# Design review: a minibinder against a nitroreductase domain-containing protein

The starting design, a 70-residue minibinder with a helix and several strands, had no reliably predicted position on its target, a nitroreductase domain-containing protein from unclassified Chloroflexota. All structures and binding outcomes here were computed, and none was measured.

Target sequence (possibly one domain of the protein): MDAYKAIVTKRDTRAYTNQPIPDEMLQRILQAGRMAGSSKNTQPVRLVVIRDREWLKEVAECGKFSQPLLGAQVGIAVCCAPDGSDFDAGRAAQNMMVAAWNEGIATCPTSVHDQPCIIEKLGLPRGGEDPVTGRKGWRVVVIIALGYPEPSVPMSMGRERMRIDDYVHWERWVGR

Starting binder sequence: MILYADSFQDAIFEVWEKYKDEYEFAGLLVPNDDVRYIYLRNPDTKSIKVFQAEKLDDGRVRVELIEEEN

Structure prediction before any mutation:
Amino acid sequence: MDAYKAIVTKRDTRAYTNQPIPDEMLQRILQAGRMAGSSKNTQPVRLVVIRDREWLKEVAECGKFSQPLLGAQVGIAVCCAPDGSDFDAGRAAQNMMVAAWNEGIATCPTSVHDQPCIIEKLGLPRGGEDPVTGRKGWRVVVIIALGYPEPSVPMSMGRERMRIDDYVHWERWVGR
Amino acid sequence: MILYADSFQDAIFEVWEKYKDEYEFAGLLVPNDDVRYIYLRNPDTKSIKVFQAEKLDDGRVRVELIEEEN
Repeated sequence: MDAYKAIVTKRDTRAYTNQPIPDEMLQRILQAGRMAGSSKNTQPVRLVVIRDREWLKEVAECGKFSQPLLGAQVGIAVCCAPDGSDFDAGRAAQNMMVAAWNEGIATCPTSVHDQPCIIEKLGLPRGGEDPVTGRKGWRVVVIIALGYPEPSVPMSMGRERMRIDDYVHWERWVGR
Repeated sequence: MILYADSFQDAIFEVWEKYKDEYEFAGLLVPNDDVRYIYLRNPDTKSIKVFQAEKLDDGRVRVELIEEEN
């Protein structure tokens, strides 16, 4: 296992084969998400794992750009408590996507555009408004599509990364 | 160049490791279950290397540079 190699070679993959993800691999991916750090160790993240392909297609209806879910073997909804940050959810999601890629399992994060839709479909807890954040309940921050990369679908459209010298500013924001 | 790996994932990682001083990982094409194409891009020159990784009968993956674009 090489975390750095998995990180630097991971690209979002939006089409998948019908090859099932082994239960042991799925458990390893979920463990990676669970072990992600959170602010003040509050652990505000919960996962809803969707393996029923027809149900996953119905859940995908809550998003405009959720097409990768239609062909996915597994969807993982990364849910966050009202007092939790999107950053905590992002840490868990990225851990899972990197862990998956280390085993050759491709992923793509998908946005949820209709929170009432997804909250109702998944049965997220209602109420519990957080007075600090103003959020009224649990939310789904992202749904990860997972599967083995589909044959004959190119990944060649990866965008070129910004150069490291433009990406990194030392001590202060420098440049124009 | 030809190298052998124990899996497609190892092939991807070994190709990147070998060229990482000049190249970044640019993508992967999966034409079928037995073949992968691995793309590296030099961010300075924009040149692209394409490697074919092919699963052999003995289970190893043979990797060969098949294309280079400037």

Each candidate was made from, and compared with, the current lead, initially the starting design.

## 1. p.Glu24Asn, p.Ala26His and p.Pro43Tyr

Together, p.Glu24Asn, p.Ala26His and p.Pro43Tyr helped predicted binding and were carried forward. The binder now had a defined position. On its second strand, Asn24 lay against target Glu160 and hydrogen-bonded to the backbone of target Arg161. Binder His26 touched target Met157 and formed hydrogen bonds with target Arg11, Gly158 and Glu160. In a binder loop, Tyr43 met target Arg163. Removing a negative charge beside target Glu160 may have contributed.

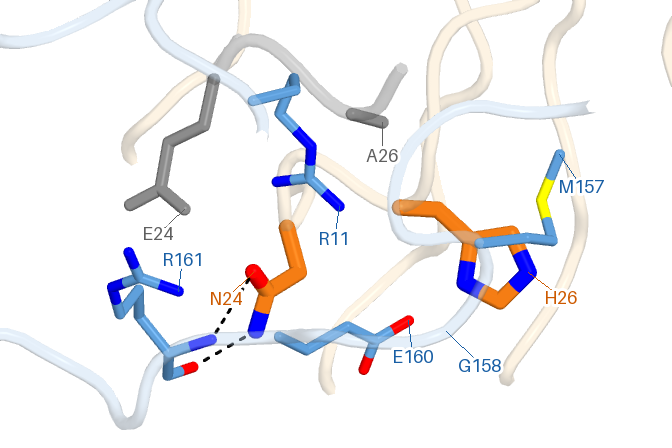
Changes p.Ala26His and p.Glu24Asn (old side chains gray, new orange), with target Arg11, Gly158, Glu160 and Arg161 in blue. Throughout, dashed lines are the polar contacts of just the one model drawn; a bond that most other predictions lack is treated as absent in the text.

## 2. p.Leu28Met and p.Arg41Ala

For p.Leu28Met with p.Arg41Ala, predicted binding was far lower, and the current lead stood. The candidate could not be placed reliably. Binder Leu28 had nestled among target Arg11, Trp101 and Met155, while binder Arg41, on the third strand, had formed a salt bridge with target Glu160 that alanine could not supply. Either change could have been responsible.

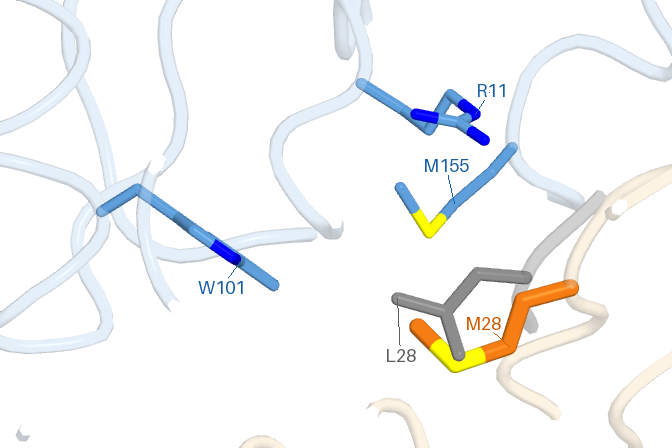
Change p.Leu28Met with target Arg11, Trp101 and Met155.

## 3. p.Asp10Arg and p.Asn24Glu

Modelled binding after p.Asp10Arg and p.Asn24Glu was much weaker, and both were dropped. No dependable placement remained. Asp10, on the binder helix, had formed a salt bridge with target Lys5. Repulsion was plausible at both sites, with arginine facing that lysine and glutamate facing target Glu160.

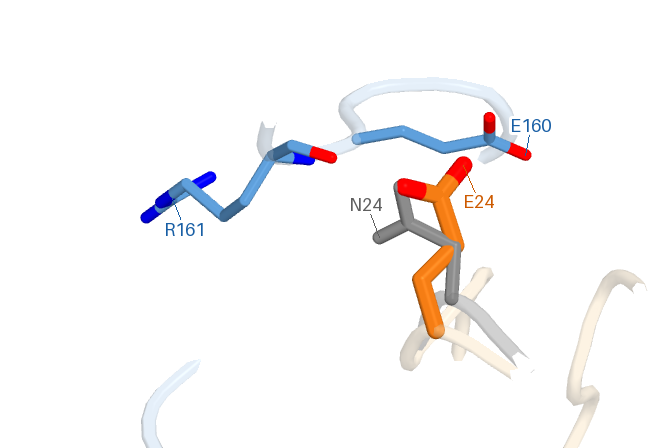
Change p.Asn24Glu, overlaid on the earlier design's pose, with target Glu160 and Arg161.

## 4. p.Pro31Leu

The change modelled here was p.Pro31Leu, which appeared to enhance binding and joined the current lead. Both side chains only grazed target Pro151 and Ser152, so the contacts did not explain the gain. Replacing proline may have eased a backbone constraint in the binder's second strand.

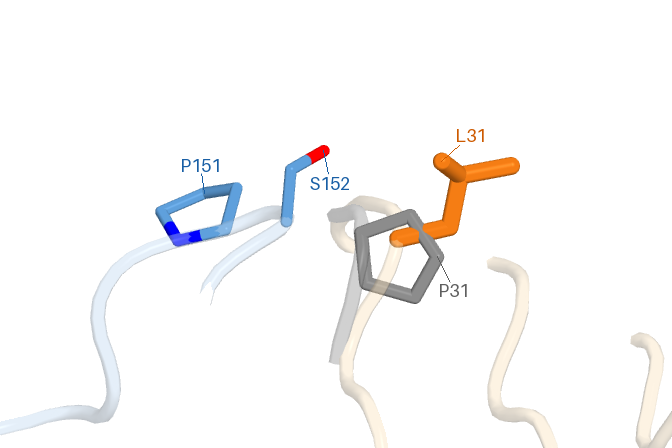
Change p.Pro31Leu with target Pro151 and Ser152.

## 5. p.Gln9Leu and p.Leu29Met

Changes p.Gln9Leu and p.Leu29Met gave a better predicted binder, which became the current lead. On the binder helix, Gln9 had merely brushed the target, whereas Leu9 rested against target Lys5 and Ala6. Binder Met29 kept leucine's contacts with target Ser152 and Pro154 and added Val153. Closer nonpolar packing at either site could have explained the gain.

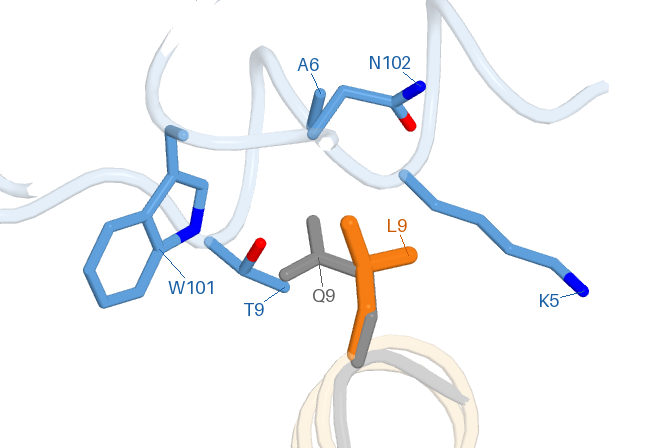
Change p.Gln9Leu with target Lys5, Ala6, Thr9 and Trp101.

## 6. p.Asp10Trp, p.Ile12Asn and p.Leu28Gln

Together, p.Asp10Trp, p.Ile12Asn and p.Leu28Gln hurt predicted binding badly and were discarded. The binder's position became uncertain. Tryptophan removed the charge that had paired with target Lys5, while polar amides replaced hydrophobic side chains beside target Thr9 and Trp101. Their separate costs were unknown.

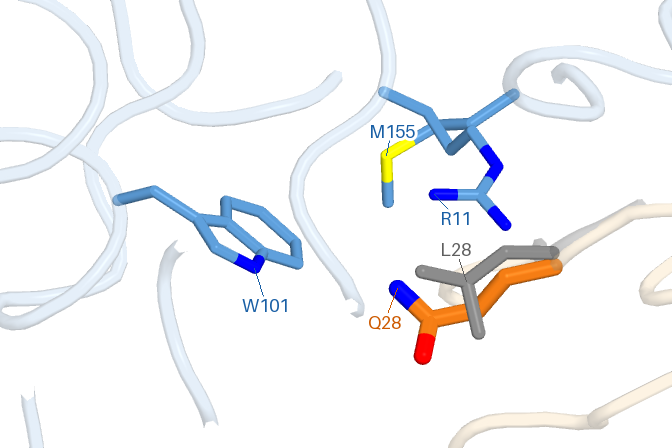
Change p.Leu28Gln with target Arg11, Trp101 and Met155.

## 7. p.Tyr43Ala and p.Asp44Glu

For p.Tyr43Ala with p.Asp44Glu, computed binding was far lower, and neither was kept. Both binder loop residues had held target Arg163, Tyr43 by packing and Asp44 by a salt bridge, and the candidate lacked a settled position. Since the charge was preserved, the missing ring or the longer acid probably mattered.

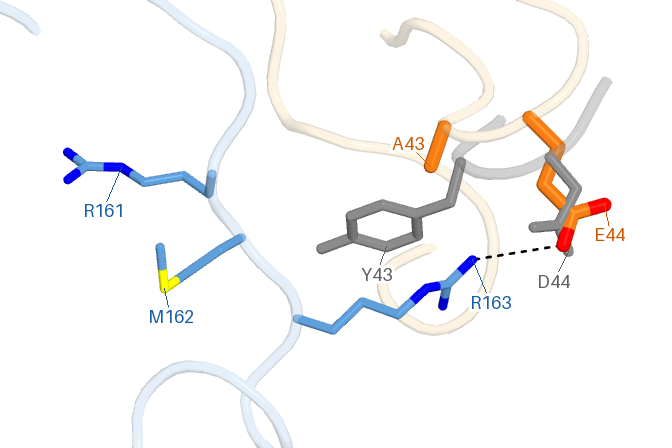
Changes p.Tyr43Ala and p.Asp44Glu with target Arg161, Met162 and Arg163.

## 8. p.Trp16Gly, p.Gly27Ser and p.Leu31Phe

Predicted binding after p.Trp16Gly, p.Gly27Ser and p.Leu31Phe was much weaker, so the current lead stayed. Glycine, a poor helix former, lost tryptophan's contacts with target Tyr4 and Val8. Binder positions 27 and 31 still only skimmed the target. Binder His26 lost its hydrogen bonds to target Gly158 and Glu160, although binder Lys46 gained a salt bridge to the latter.

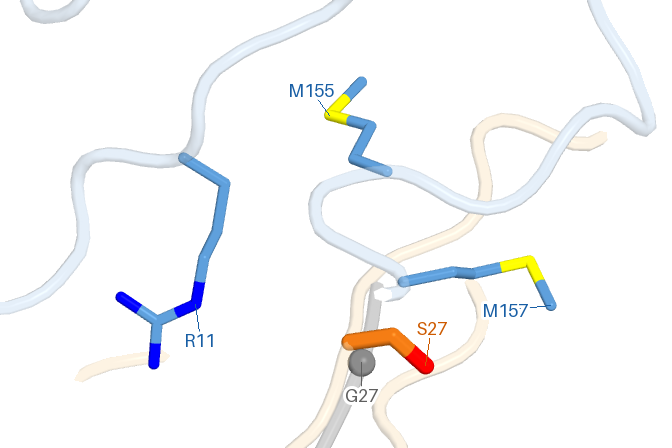
Change p.Gly27Ser with target Arg11, Met155 and Met157.

## 9. p.Leu9Thr and p.Asp44Lys

Modelled together, p.Leu9Thr and p.Asp44Lys appeared to impair binding and were dropped. The binder's smaller Thr9 reached target Lys5 but no longer Ala6. Reversing the charge at binder position 44 removed the salt bridge to target Arg163. Either loss could have mattered.

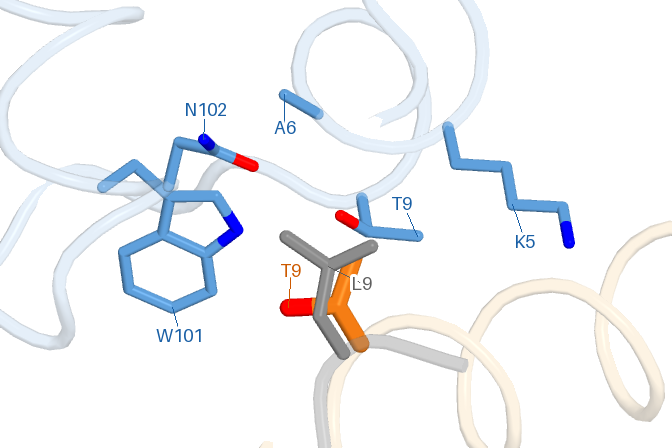
Change p.Leu9Thr with target Lys5, Ala6, Thr9 and Trp101.

## 10. p.Phe13Met and p.Tyr39Trp

Changes p.Phe13Met and p.Tyr39Trp gave a far worse predicted binder and were not kept. Binder position 13 still met target Tyr4, Lys5 and Val8, and position 39 still met target Met157. However, binder Leu9 traded target Lys5 and Ala6 for Trp101. This suggested a shifted helix, perhaps from the lost ring or the bulkier tryptophan.

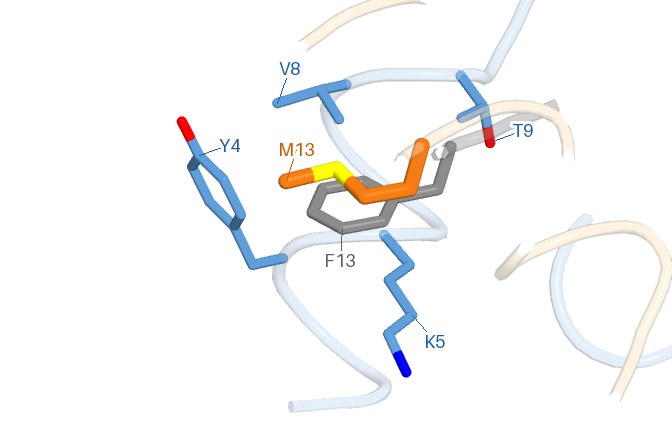
Change p.Phe13Met with target Tyr4, Lys5, Val8 and Thr9.

## 11. p.Ile12Met

Change p.Ile12Met left predicted binding about the same and was not adopted. Methionine, on the binder helix, kept isoleucine's contact with target Thr9 and also reached target Trp101, without evident benefit.

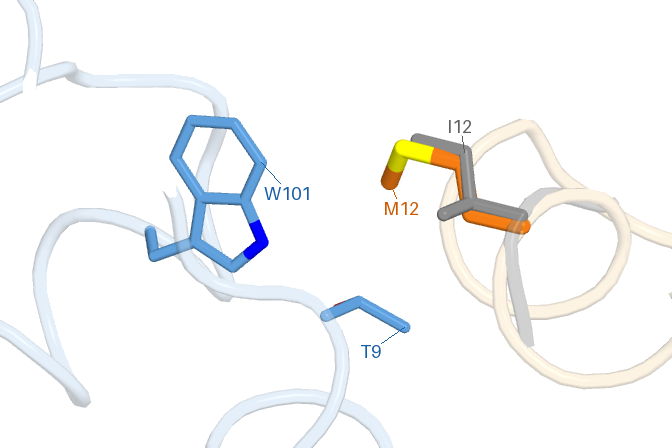
Change p.Ile12Met with target Thr9 and Trp101.

## 12. p.Trp16Tyr and p.Asn24Glu

For p.Trp16Tyr with p.Asn24Glu, expected binding was far lower, and the current lead remained. The smaller ring touched target Val8 but lost Tyr4. Binder Glu24 retained the bond to the backbone of target Arg161, but binder positions 24 and 26 both lost hydrogen bonds to target Glu160, possibly through repulsion between the glutamates. New polar contacts from binder Asp21 and Lys46 did not compensate.

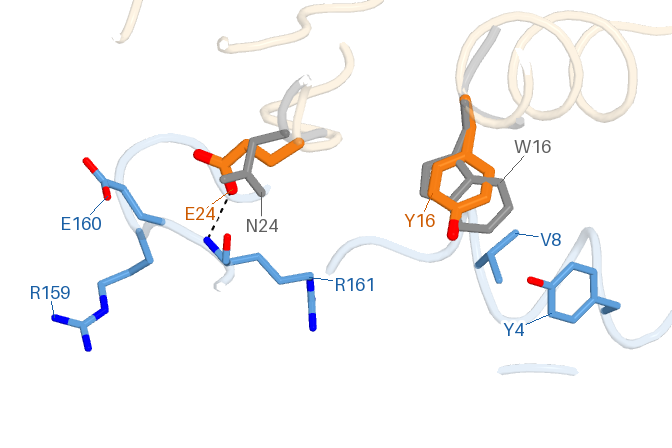
Changes p.Asn24Glu and p.Trp16Tyr with target Tyr4, Val8, Glu160 and Arg161.

## 13. p.Asp10Tyr

Computed binding after p.Asp10Tyr was weaker, so aspartate stayed. Tyrosine lay against target Lys5 but could not form the salt bridge. This single change suggested that charge pairing was worth more here than aromatic packing.

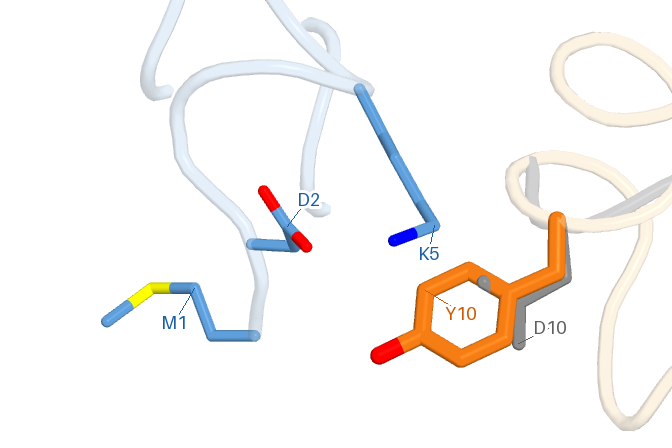
Change p.Asp10Tyr with target Met1, Asp2 and Lys5.

## 14. p.Ile12Leu and p.Leu31Ile

In the model, p.Ile12Leu and p.Leu31Ile appeared to leave binding largely unaffected, and neither was carried forward. Binder Leu12 still met target Thr9, and binder Ile31 still grazed target Pro151 and Ser152, as might be expected of swaps between isomers. Binder His26 lost contact with target Met157 at no clear cost.

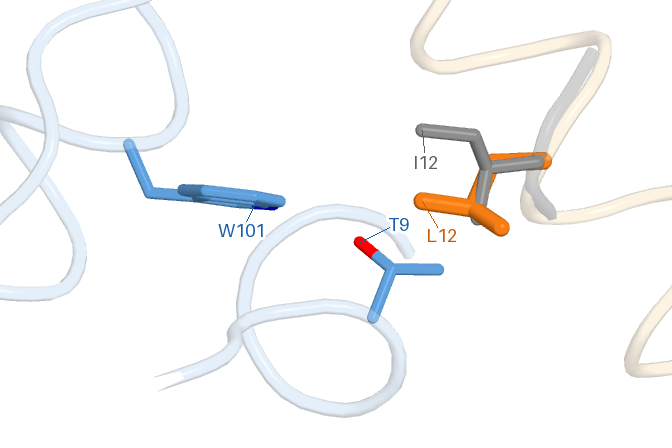
Change p.Ile12Leu with target Thr9 and Trp101.

## 15. p.Leu9Glu, p.Val30Asn and p.Tyr43Leu

Changes p.Leu9Glu, p.Val30Asn and p.Tyr43Leu gave a worse predicted binder and were discarded. Binder Glu9 touched target Met1 instead of Lys5 and Ala6. Binder Asn30 kept the backbone hydrogen bond to target Ser152 but exchanged target Pro149 for Met155. Binder Leu43 still met target Arg163. Poorer nonpolar packing was a possible cause.

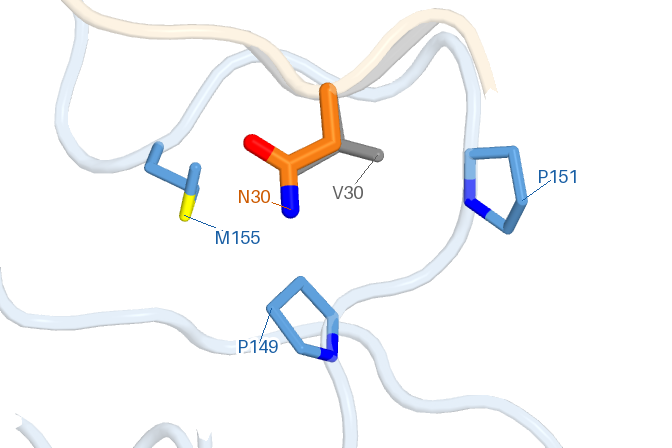
Change p.Val30Asn with target Pro149, Pro151 and Met155.

## 16. p.Leu3Ile

Change p.Leu3Ile made little difference to predicted binding and was left out. Neither side chain, on the binder's first strand, made lasting contact with the target.

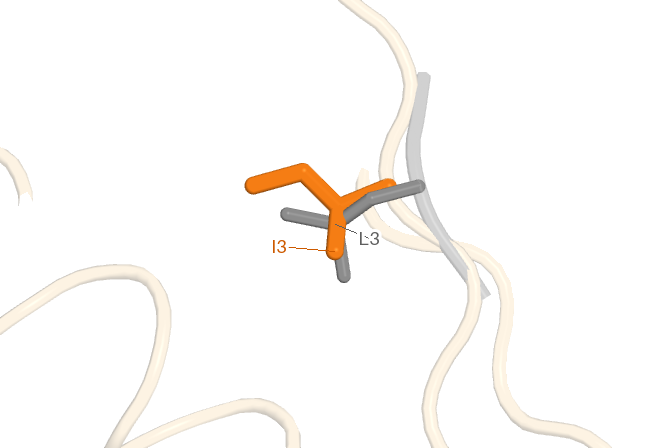
Change p.Leu3Ile, with no target residue close enough to draw.

## 17. p.Phe13Tyr and p.Tyr39Phe

For p.Phe13Tyr with p.Tyr39Phe, predicted binding was higher, and both were kept. Binder Tyr13 added a hydroxyl and stayed against target Tyr4, Lys5 and Val8. Binder Phe39 shed one, perhaps suiting its nonpolar partner, target Met157. Binder His26 also gained packing against target Glu160, but the contacts did not reveal which change helped.

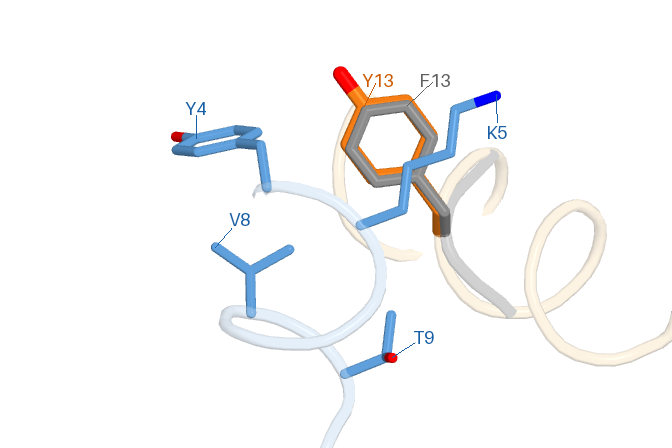
Change p.Phe13Tyr with target Tyr4, Lys5, Val8 and Thr9.

## The final design

Candidate 17 was the best overall, with a confidently modelled interface and far better predicted binding than the start. It carried p.Gln9Leu, p.Phe13Tyr, p.Glu24Asn, p.Ala26His, p.Leu29Met, p.Pro31Leu, p.Tyr39Phe and p.Pro43Tyr.

Final binder sequence: MILYADSFLDAIYEVWEKYKDEYNFHGLMVLNDDVRYIFLRNYDTKSIKVFQAEKLDDGRVRVELIEEEN

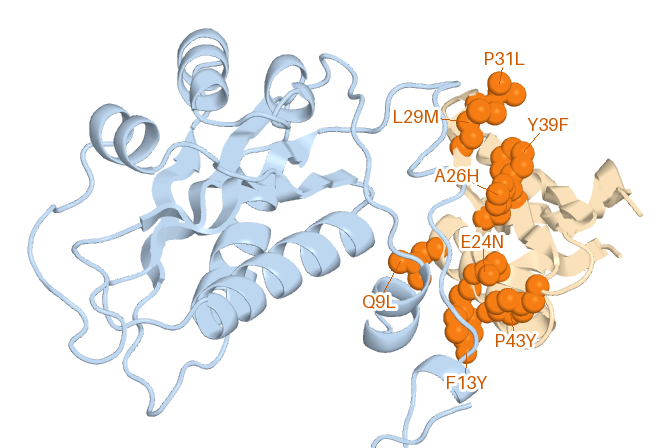
The final complex, with the target pale blue, the binder pale orange and side chains that differ from the start as orange spheres.

## What this target wanted from a binder

Against the target's N-terminal helix, the predictions favored leucine at binder position 9, aspartate at 10, an aromatic ring at 13 and tryptophan at 16. Position 12 accepted isoleucine, leucine or methionine.

Along the target's C-terminal loop, they favored a binder strand making backbone hydrogen bonds through His26, Leu28 and Val30, with neutral Asn24, Met29, and leucine or isoleucine at 31. Binder Phe39 covered target Met157, binder Arg41 paired with target Glu160, and binder Tyr43 and Asp44 held target Arg163.

Most of these preferences came from grouped changes, so individual contributions remained uncertain. The predictions disfavored binders that broke the salt bridges, put glutamate at 24, shrank Trp16, removed the ring at 13 or 43, or made positions 9, 12, 28 or 30 polar.